# Binder edits at an arginine-rich site on a DUF4442 protein

The site on this DUF4442 domain-containing protein from Gammaproteobacteria poses a mixed chemical problem. Its largely helical surface intersperses leucine, isoleucine and phenylalanine with arginines, so a binder has to cover nonpolar side chains while accommodating the positive charges beside them.

Target sequence: MTANNRLHGIVKRINQLPGFARSRTLSLFFGRAVPFTGTVGIKIESLDENQCVISLSNKRRVQNHIGGVHAVASLLLAESATGFLVGLNVPDDKVPVIKTMRADYTKRAKGDMRVVASVTPEQQQRMKNDEKGEAPIQVTIHDAEDKEPITIEMIWAWTPKRR

Starting sequence of the 69-residue minibinder: SDEALTALKLLAMLAEQSPDFSDEQDDQVFDFIFNLIDEEFSDEEEIYKSAKDFLKRFRKKRKERKKKQ

Folding the sequences together gives this model.
């Protein structure tokens, strides 16, 4: 019944909380499970097997020299969103690995940043059923003015865990 | 079992890091936790009692702390 994905089970439990508590609980959990995301201050707005929405406040610890969110922090946000999503879909007997991170910085980002990542049912079935493979994960990033200052490509792969 | 204990600890951490929750929000979170304990631990009497006792004490202490603020 379960595709043996323990992380998905935990997230389903968190999503049973009252709506006002879900985001903070997700953020606490993933901040401890992946310490780098906790250190940076990534907020998980919502997460399930189909979609991940995360944000990053434009605070000094993640700023570049001109007061915007650092280019690498923006890339980390996208990698985190797609990674959490893939991690919920790939069974525990496989390991997801980032294959490609590509970012084109086309405009200056202003203020806080928000990322939305999603997977299709077809991609979910491949992650569940294929022993190994790869998929481009849909991801967009927007700044506080709701503009898309960065275009992003994220390709994740999965392979069997080494014995 | 380990997953359930991890979830309880995480929910306690949520309350500690959410001093901004209203009393109504606190009630909703704690009621959810009590219902979870009933659903998941009712067959393991020792864990069930310990989890409920912990939550009752934690909830009482949180109310007293918020009153002093």

All structures and binding effects here are computed, and would need to be confirmed by experiment. Each design is compared with the reference, the best design up to that point, which is initially the starting sequence.

## F32->I

The predicted affinity of the F32->I design falls behind that of the reference. The edit replaces an aromatic ring in binder helix 2 with a smaller, branched side chain. Neither binder can be placed reliably on the target, so a loss of nonpolar surface is only a possible cause. F32 stays.

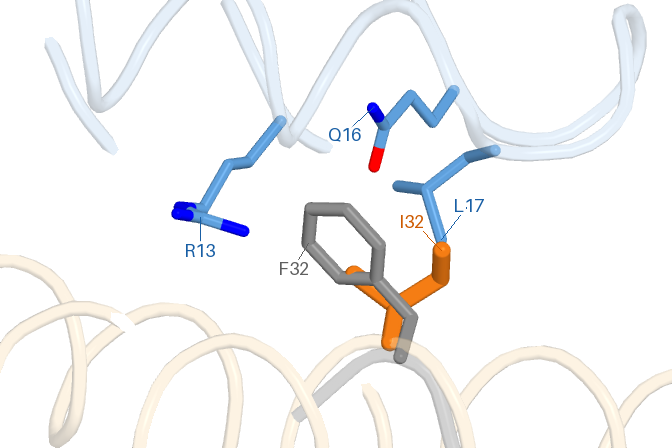
F32->I near target R13, Q16 and L17, with the old binder laid onto the new pose, the old side chain gray, the new one orange and target residues blue. These views use one predicted model apiece and draw its polar contacts as dashes; the text goes by what most predictions agree on, which may be fewer bonds.

## Q25->E

In binder helix 2, Q25->E decreases the computed affinity for the target. Glutamate keeps roughly the shape of glutamine and adds a negative charge, which might seem to suit an arginine-rich site. Both binding modes are uncertain, so contacts cannot explain the decline. The edit is dropped.

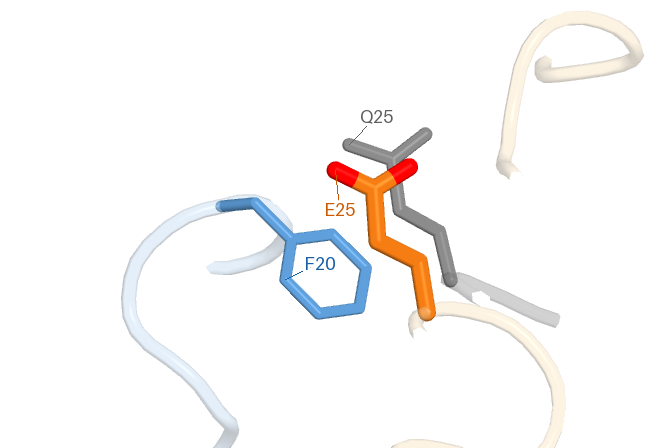
Q25->E beside target F20.

## L14->Y

In the model, L14->Y makes the binder hold the target less well. Tyrosine brings a larger ring and a hydroxyl to binder helix 1, but without a dependable pose before or after, the effect cannot be traced to either. The reference is unchanged.

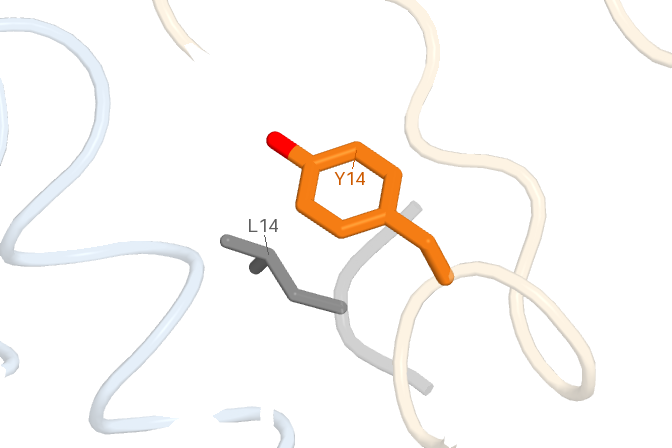
L14->Y, with the old binder laid onto the new pose and no target residue close enough to draw.

## L10->T and S18->N

Once L10->T and S18->N are introduced, the design is predicted to bind more weakly. One edit shortens a side chain in binder helix 1, and the other puts an amide in the following loop. The interface remains undefined and their effects cannot be separated. The pair is set aside.

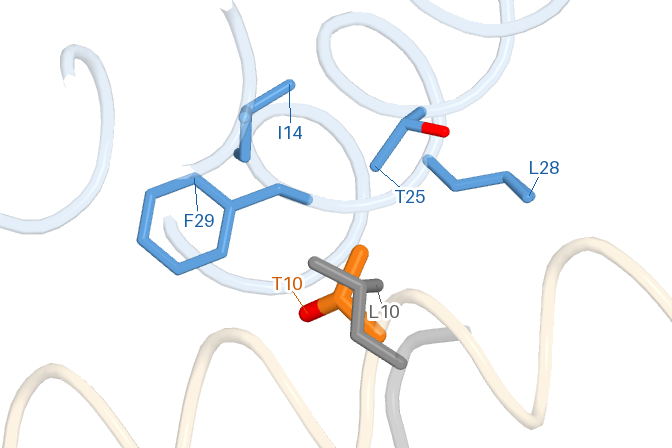
L10->T with target I14, T25, L28 and F29.

## E3->V and L14->A

It would seem that E3->V with L14->A leaves the modelled affinity lower. Binder helix 1 loses a negative charge and most of a nonpolar side chain. Either could matter at this site, but neither complex is defined well enough to say. Both edits are discarded.

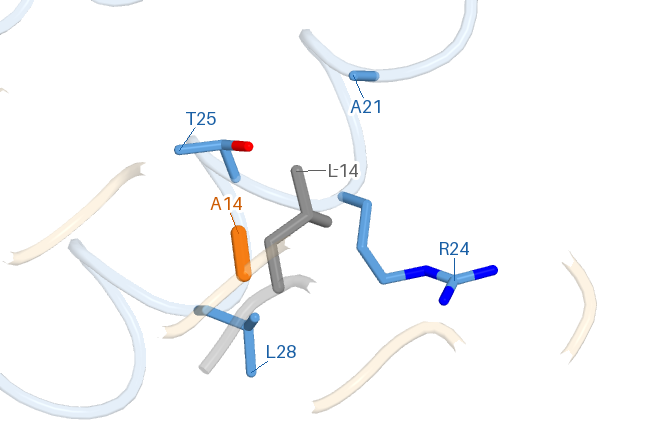
L14->A with target A21, R24, T25 and L28.

## A7->V

The complex bearing A7->V is predicted to be far tighter than the reference complex. The alanine version has no reliable placement, whereas V7, in binder helix 1, rests against target I10 and R13. Its added methyl groups plausibly fill space between the isoleucine and the aliphatic stem of the arginine, helping to seat the helix. This design becomes the reference.

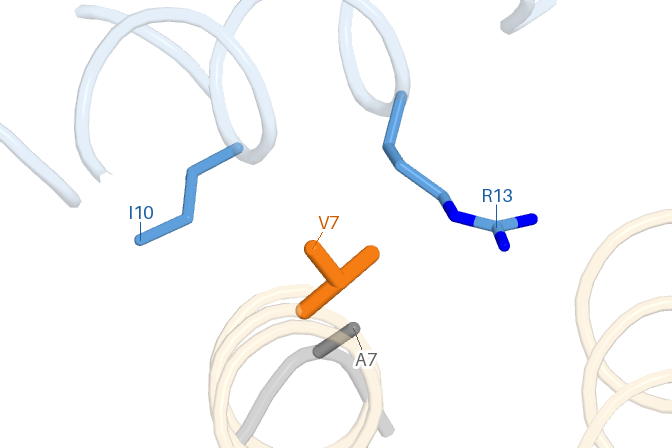
A7->V with target I10 and R13.

## Q25->I

Set against the new reference, the Q25->I design comes out far behind in computed affinity. Binder Q25 lies against target F20, and with isoleucine the binder no longer has a well-defined pose. An aromatic neighbor need not favor a more hydrophobic partner: the flexible glutamine may follow the ring in a way that a branched side chain cannot. Q25 is retained.

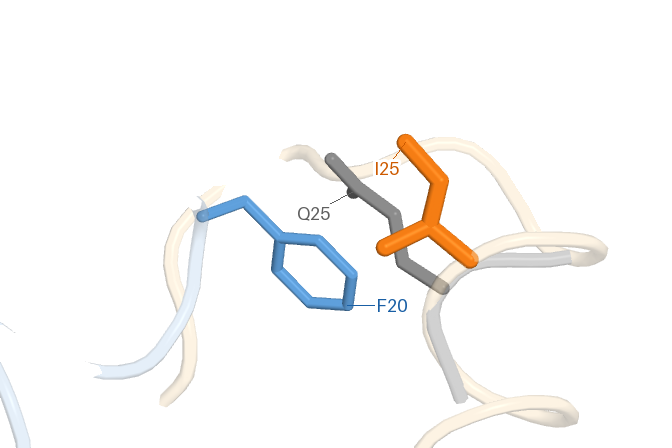
Q25->I beside target F20, with the variant laid onto the earlier pose.

## L14->Y in the V7 background

Within the V7 binder, L14->Y sharply decreases predicted affinity. Binder L14 nestles against target R24 and L28, while the tyrosine design cannot be positioned with confidence. The ring is probably too bulky for this space, a reading consistent with its earlier decline. Leucine stays.

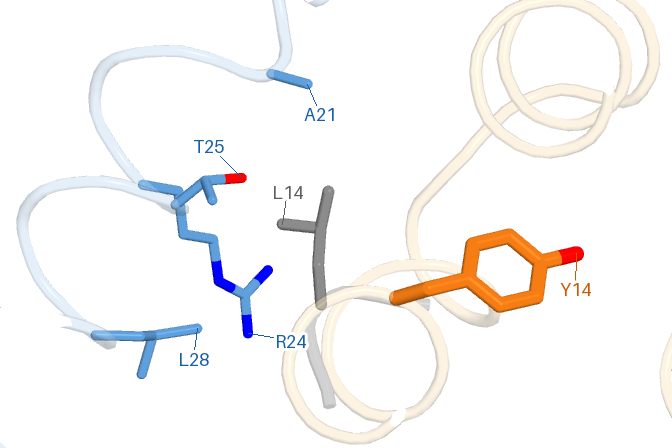
L14->Y with target A21, R24, T25 and L28.

## D20->W

D20->W leaves the binder with a much weaker modelled grip on the target. In the binder loop, D20 forms a salt bridge with target R24. Tryptophan still touches that arginine but cannot balance its charge. Elsewhere, binder L10 gains contact with target T25, while binder D2 loses its salt bridge to target R6 and binder V7 separates from target I10. The cost may therefore combine a lost charge pair with a shift of helix 1. The edit is not kept.

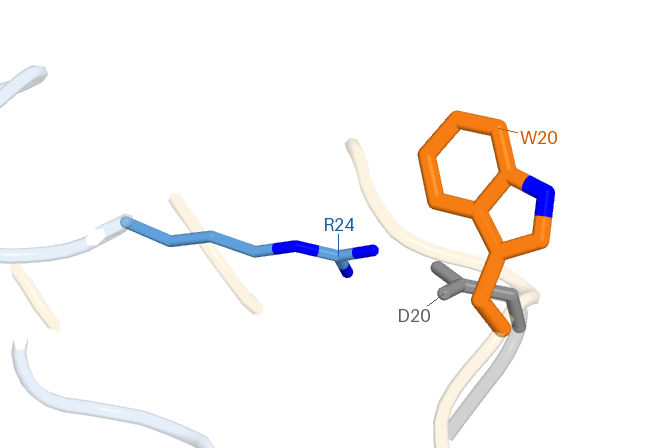
D20->W beside target R24.

## L36->P

With L36->P in place, the design is expected to be a far weaker binder. L36, in binder helix 2, leans on target R13, and the proline design has no trustworthy pose. Proline lacks the backbone NH needed for helical hydrogen bonding, so it likely distorts the helix as well as removing the leucine contact. L36 remains.

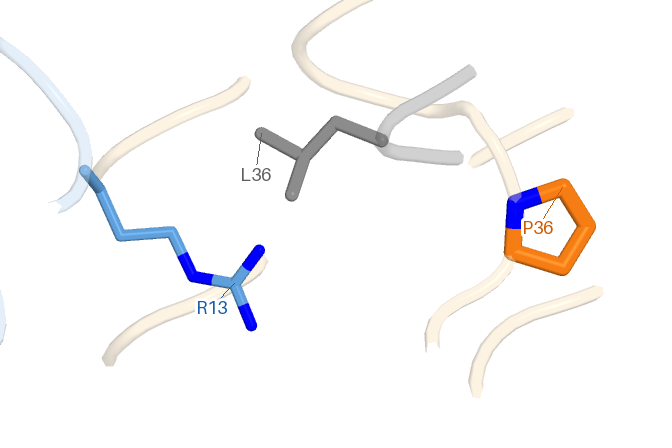
L36->P beside target R13, with the variant laid onto the earlier pose.

## E39->W

E39->W appears to leave computed affinity lower. E39, in binder helix 2, pairs with the charge of target R13, whereas tryptophan finds no lasting partner. Binder E3 picks up a salt bridge to that arginine, but binder L36 loses contact with it. The substitute bridge apparently does not cover the combined losses, and the reference stands.

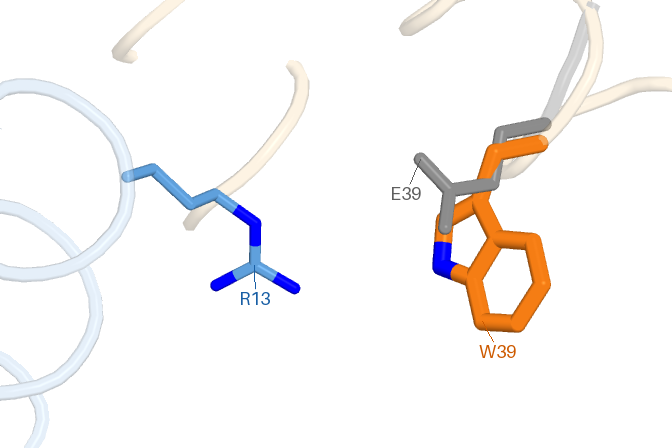
E39->W beside target R13.

## Q25->G

The complex carrying Q25->G is predicted to be much looser than the reference complex. The side chain that meets target F20 disappears, and the binding mode becomes uncertain. Glycine may also destabilize binder helix 2. Since glutamate and isoleucine also fall behind, the position seems to favor a long, neutral, unbranched side chain. Glutamine stays.

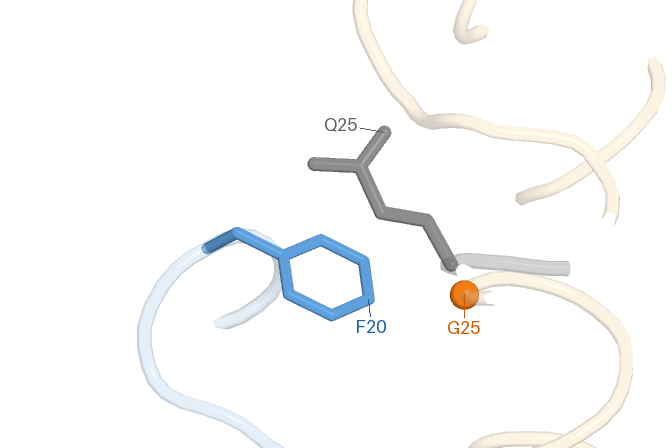
Q25->G beside target F20, with the variant laid onto the earlier pose.

## L10->T

The predicted affinity of the L10->T design comes out ahead of the reference. In binder helix 1, L10 touches target F29, while threonine keeps that contact and adds target T25. The shorter side chain may fit more closely against this partly polar patch. The earlier design containing this edit also carries S18->N and lacks V7, and either difference could account for its opposite outcome. L10->T joins the reference.

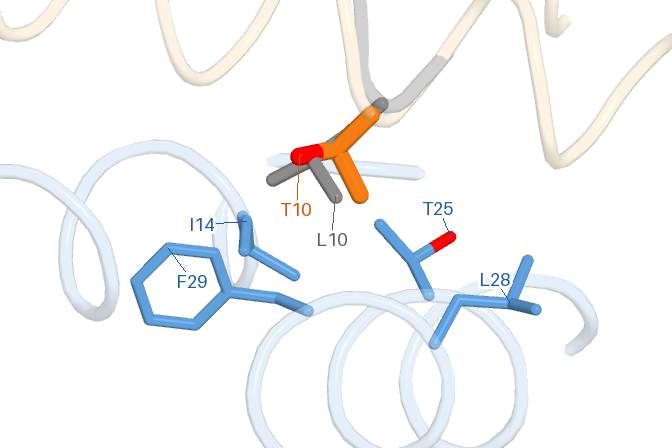
L10->T with target I14, T25, L28 and F29.

## L55->F and K61->E

Together, L55->F and K61->E increase the computed affinity. Both lie in binder helix 3 and make no persistent contact with the target before or after, so the interface does not explain the gain. Altered internal packing or a more negative net charge could contribute, but neither edit can be credited alone. Both are carried forward.

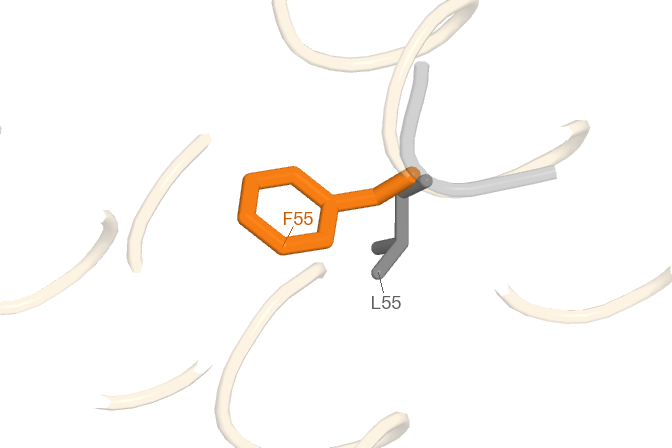
L55->F, with no target residue close enough to draw.

## M13->E

In the model, M13->E leaves the binder holding the target about as well as before. M13, in binder helix 1, lies across target L28 and R32. Glutamate keeps the leucine contact and forms a salt bridge with the arginine. The cost of drawing charged groups away from water may offset their attraction. The reference keeps methionine.

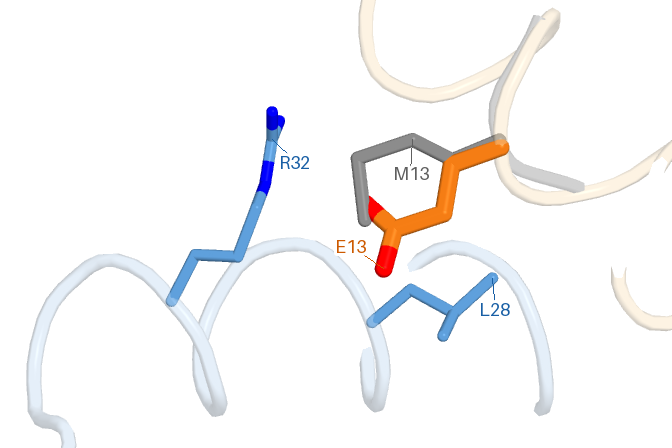
M13->E with target L28 and R32.

## L11->Q

Once L11->Q is introduced, predicted binding becomes far weaker. L11, in binder helix 1, sits against target L17. Glutamine preserves this contact and adds a hydrogen bond to target T25, but target R6 loses both its packing with binder E3 and its hydrogen bond with binder T6. A polar amide probably suits this nonpolar spot poorly and may displace the start of the helix. L11 is retained.

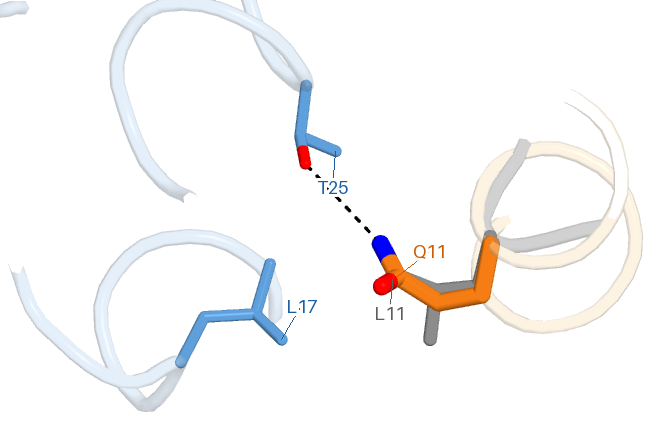
L11->Q with target L17 and T25.

## S18->N and E39->K

S18->N with E39->K seems to leave modelled affinity about where it was. In the binder loop, asparagine maintains the hydrogen bond that serine makes to target R24. In helix 2, lysine gives up the salt bridge to target R13.

Other contacts rearrange. Binder E3 pairs with target R13, binder V7 reaches target I14, and binder T10 meets target L28. Meanwhile, binder M13 and L14 leave target L28, and binder D20 loses its bridge to target R24. These gains and losses may roughly cancel, though the share of each edit is unknown. Neither is adopted.

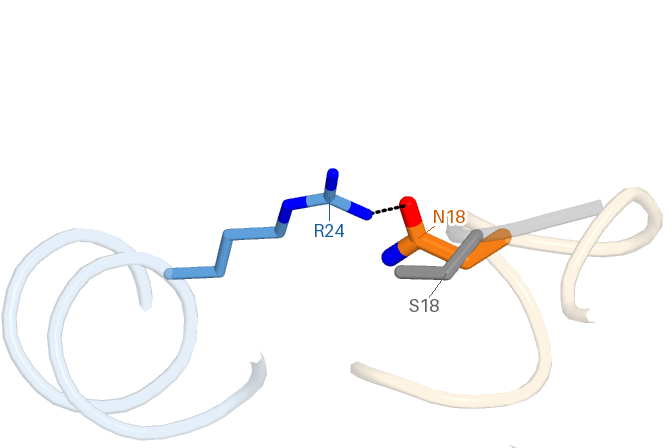
S18->N beside target R24.

## M13->W

The complex bearing M13->W is expected to be about as tight as the reference complex. Tryptophan keeps methionine's contact with target R32 but loses target L28, which binder Q17 now touches. Together with the glutamate result, this suggests a tolerant position. M13 stays.

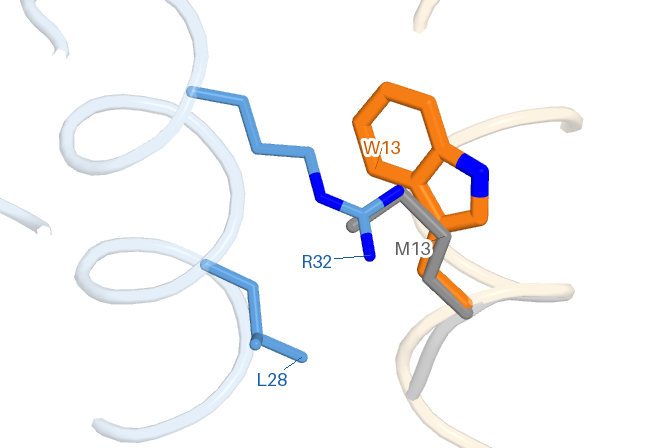
M13->W with target L28 and R32.

## Combined edits and the preferences of the site

The best design overall carries A7->V, L10->T, L55->F and K61->E. It has a confidently modelled interface and is predicted to bind far better than the start.

Final sequence: SDEALTVLKTLAMLAEQSPDFSDEQDDQVFDFIFNLIDEEFSDEEEIYKSAKDFFKRFRKERKERKKKQ

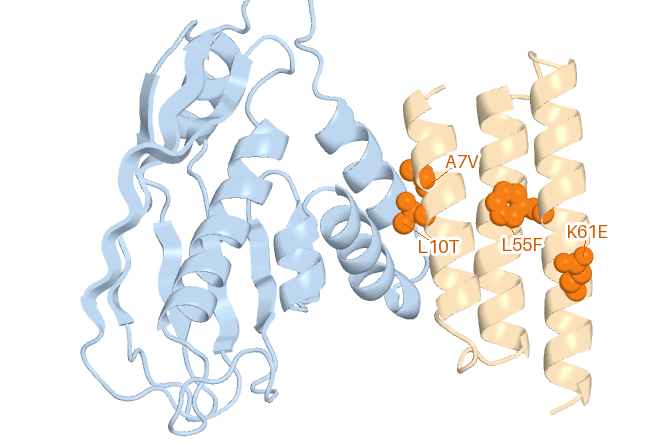
The whole final complex, with the target pale blue, the binder pale orange and side chains that differ from the start as orange spheres.

The predictions favor closely fitted side chains along binder helix 1: valine at position 7 against target I10 and R13, threonine at 10 against target T25 and F29, leucine at 11 against target L17, and leucine at 14 against target R24 and L28. Binder F21, Q25, Q28 and V29 gather around target F20, with glutamine preferred at 25 over every alternative tried. In helix 2, the aromatic F32 covers target R13, Q16 and L17, and binder L36 also supports that arginine.

Around this packing, the models place acidic or hydrogen-bonding partners at the arginines. Binder D2 and T6 meet target R6, binder S18 and D20 meet target R24, and binder E39 and E40 meet target R13. Some of these pairings can be traded for other contacts, and binder position 13 accepts quite different side chains.

The predictions disfavor bulky aromatics at binder positions 14, 20 and 39, a polar amide at 11, and helix-disrupting residues such as glycine at 25 or proline at 36. They favor preserving the nonpolar fit over adding a hydrogen bond or salt bridge for its own sake.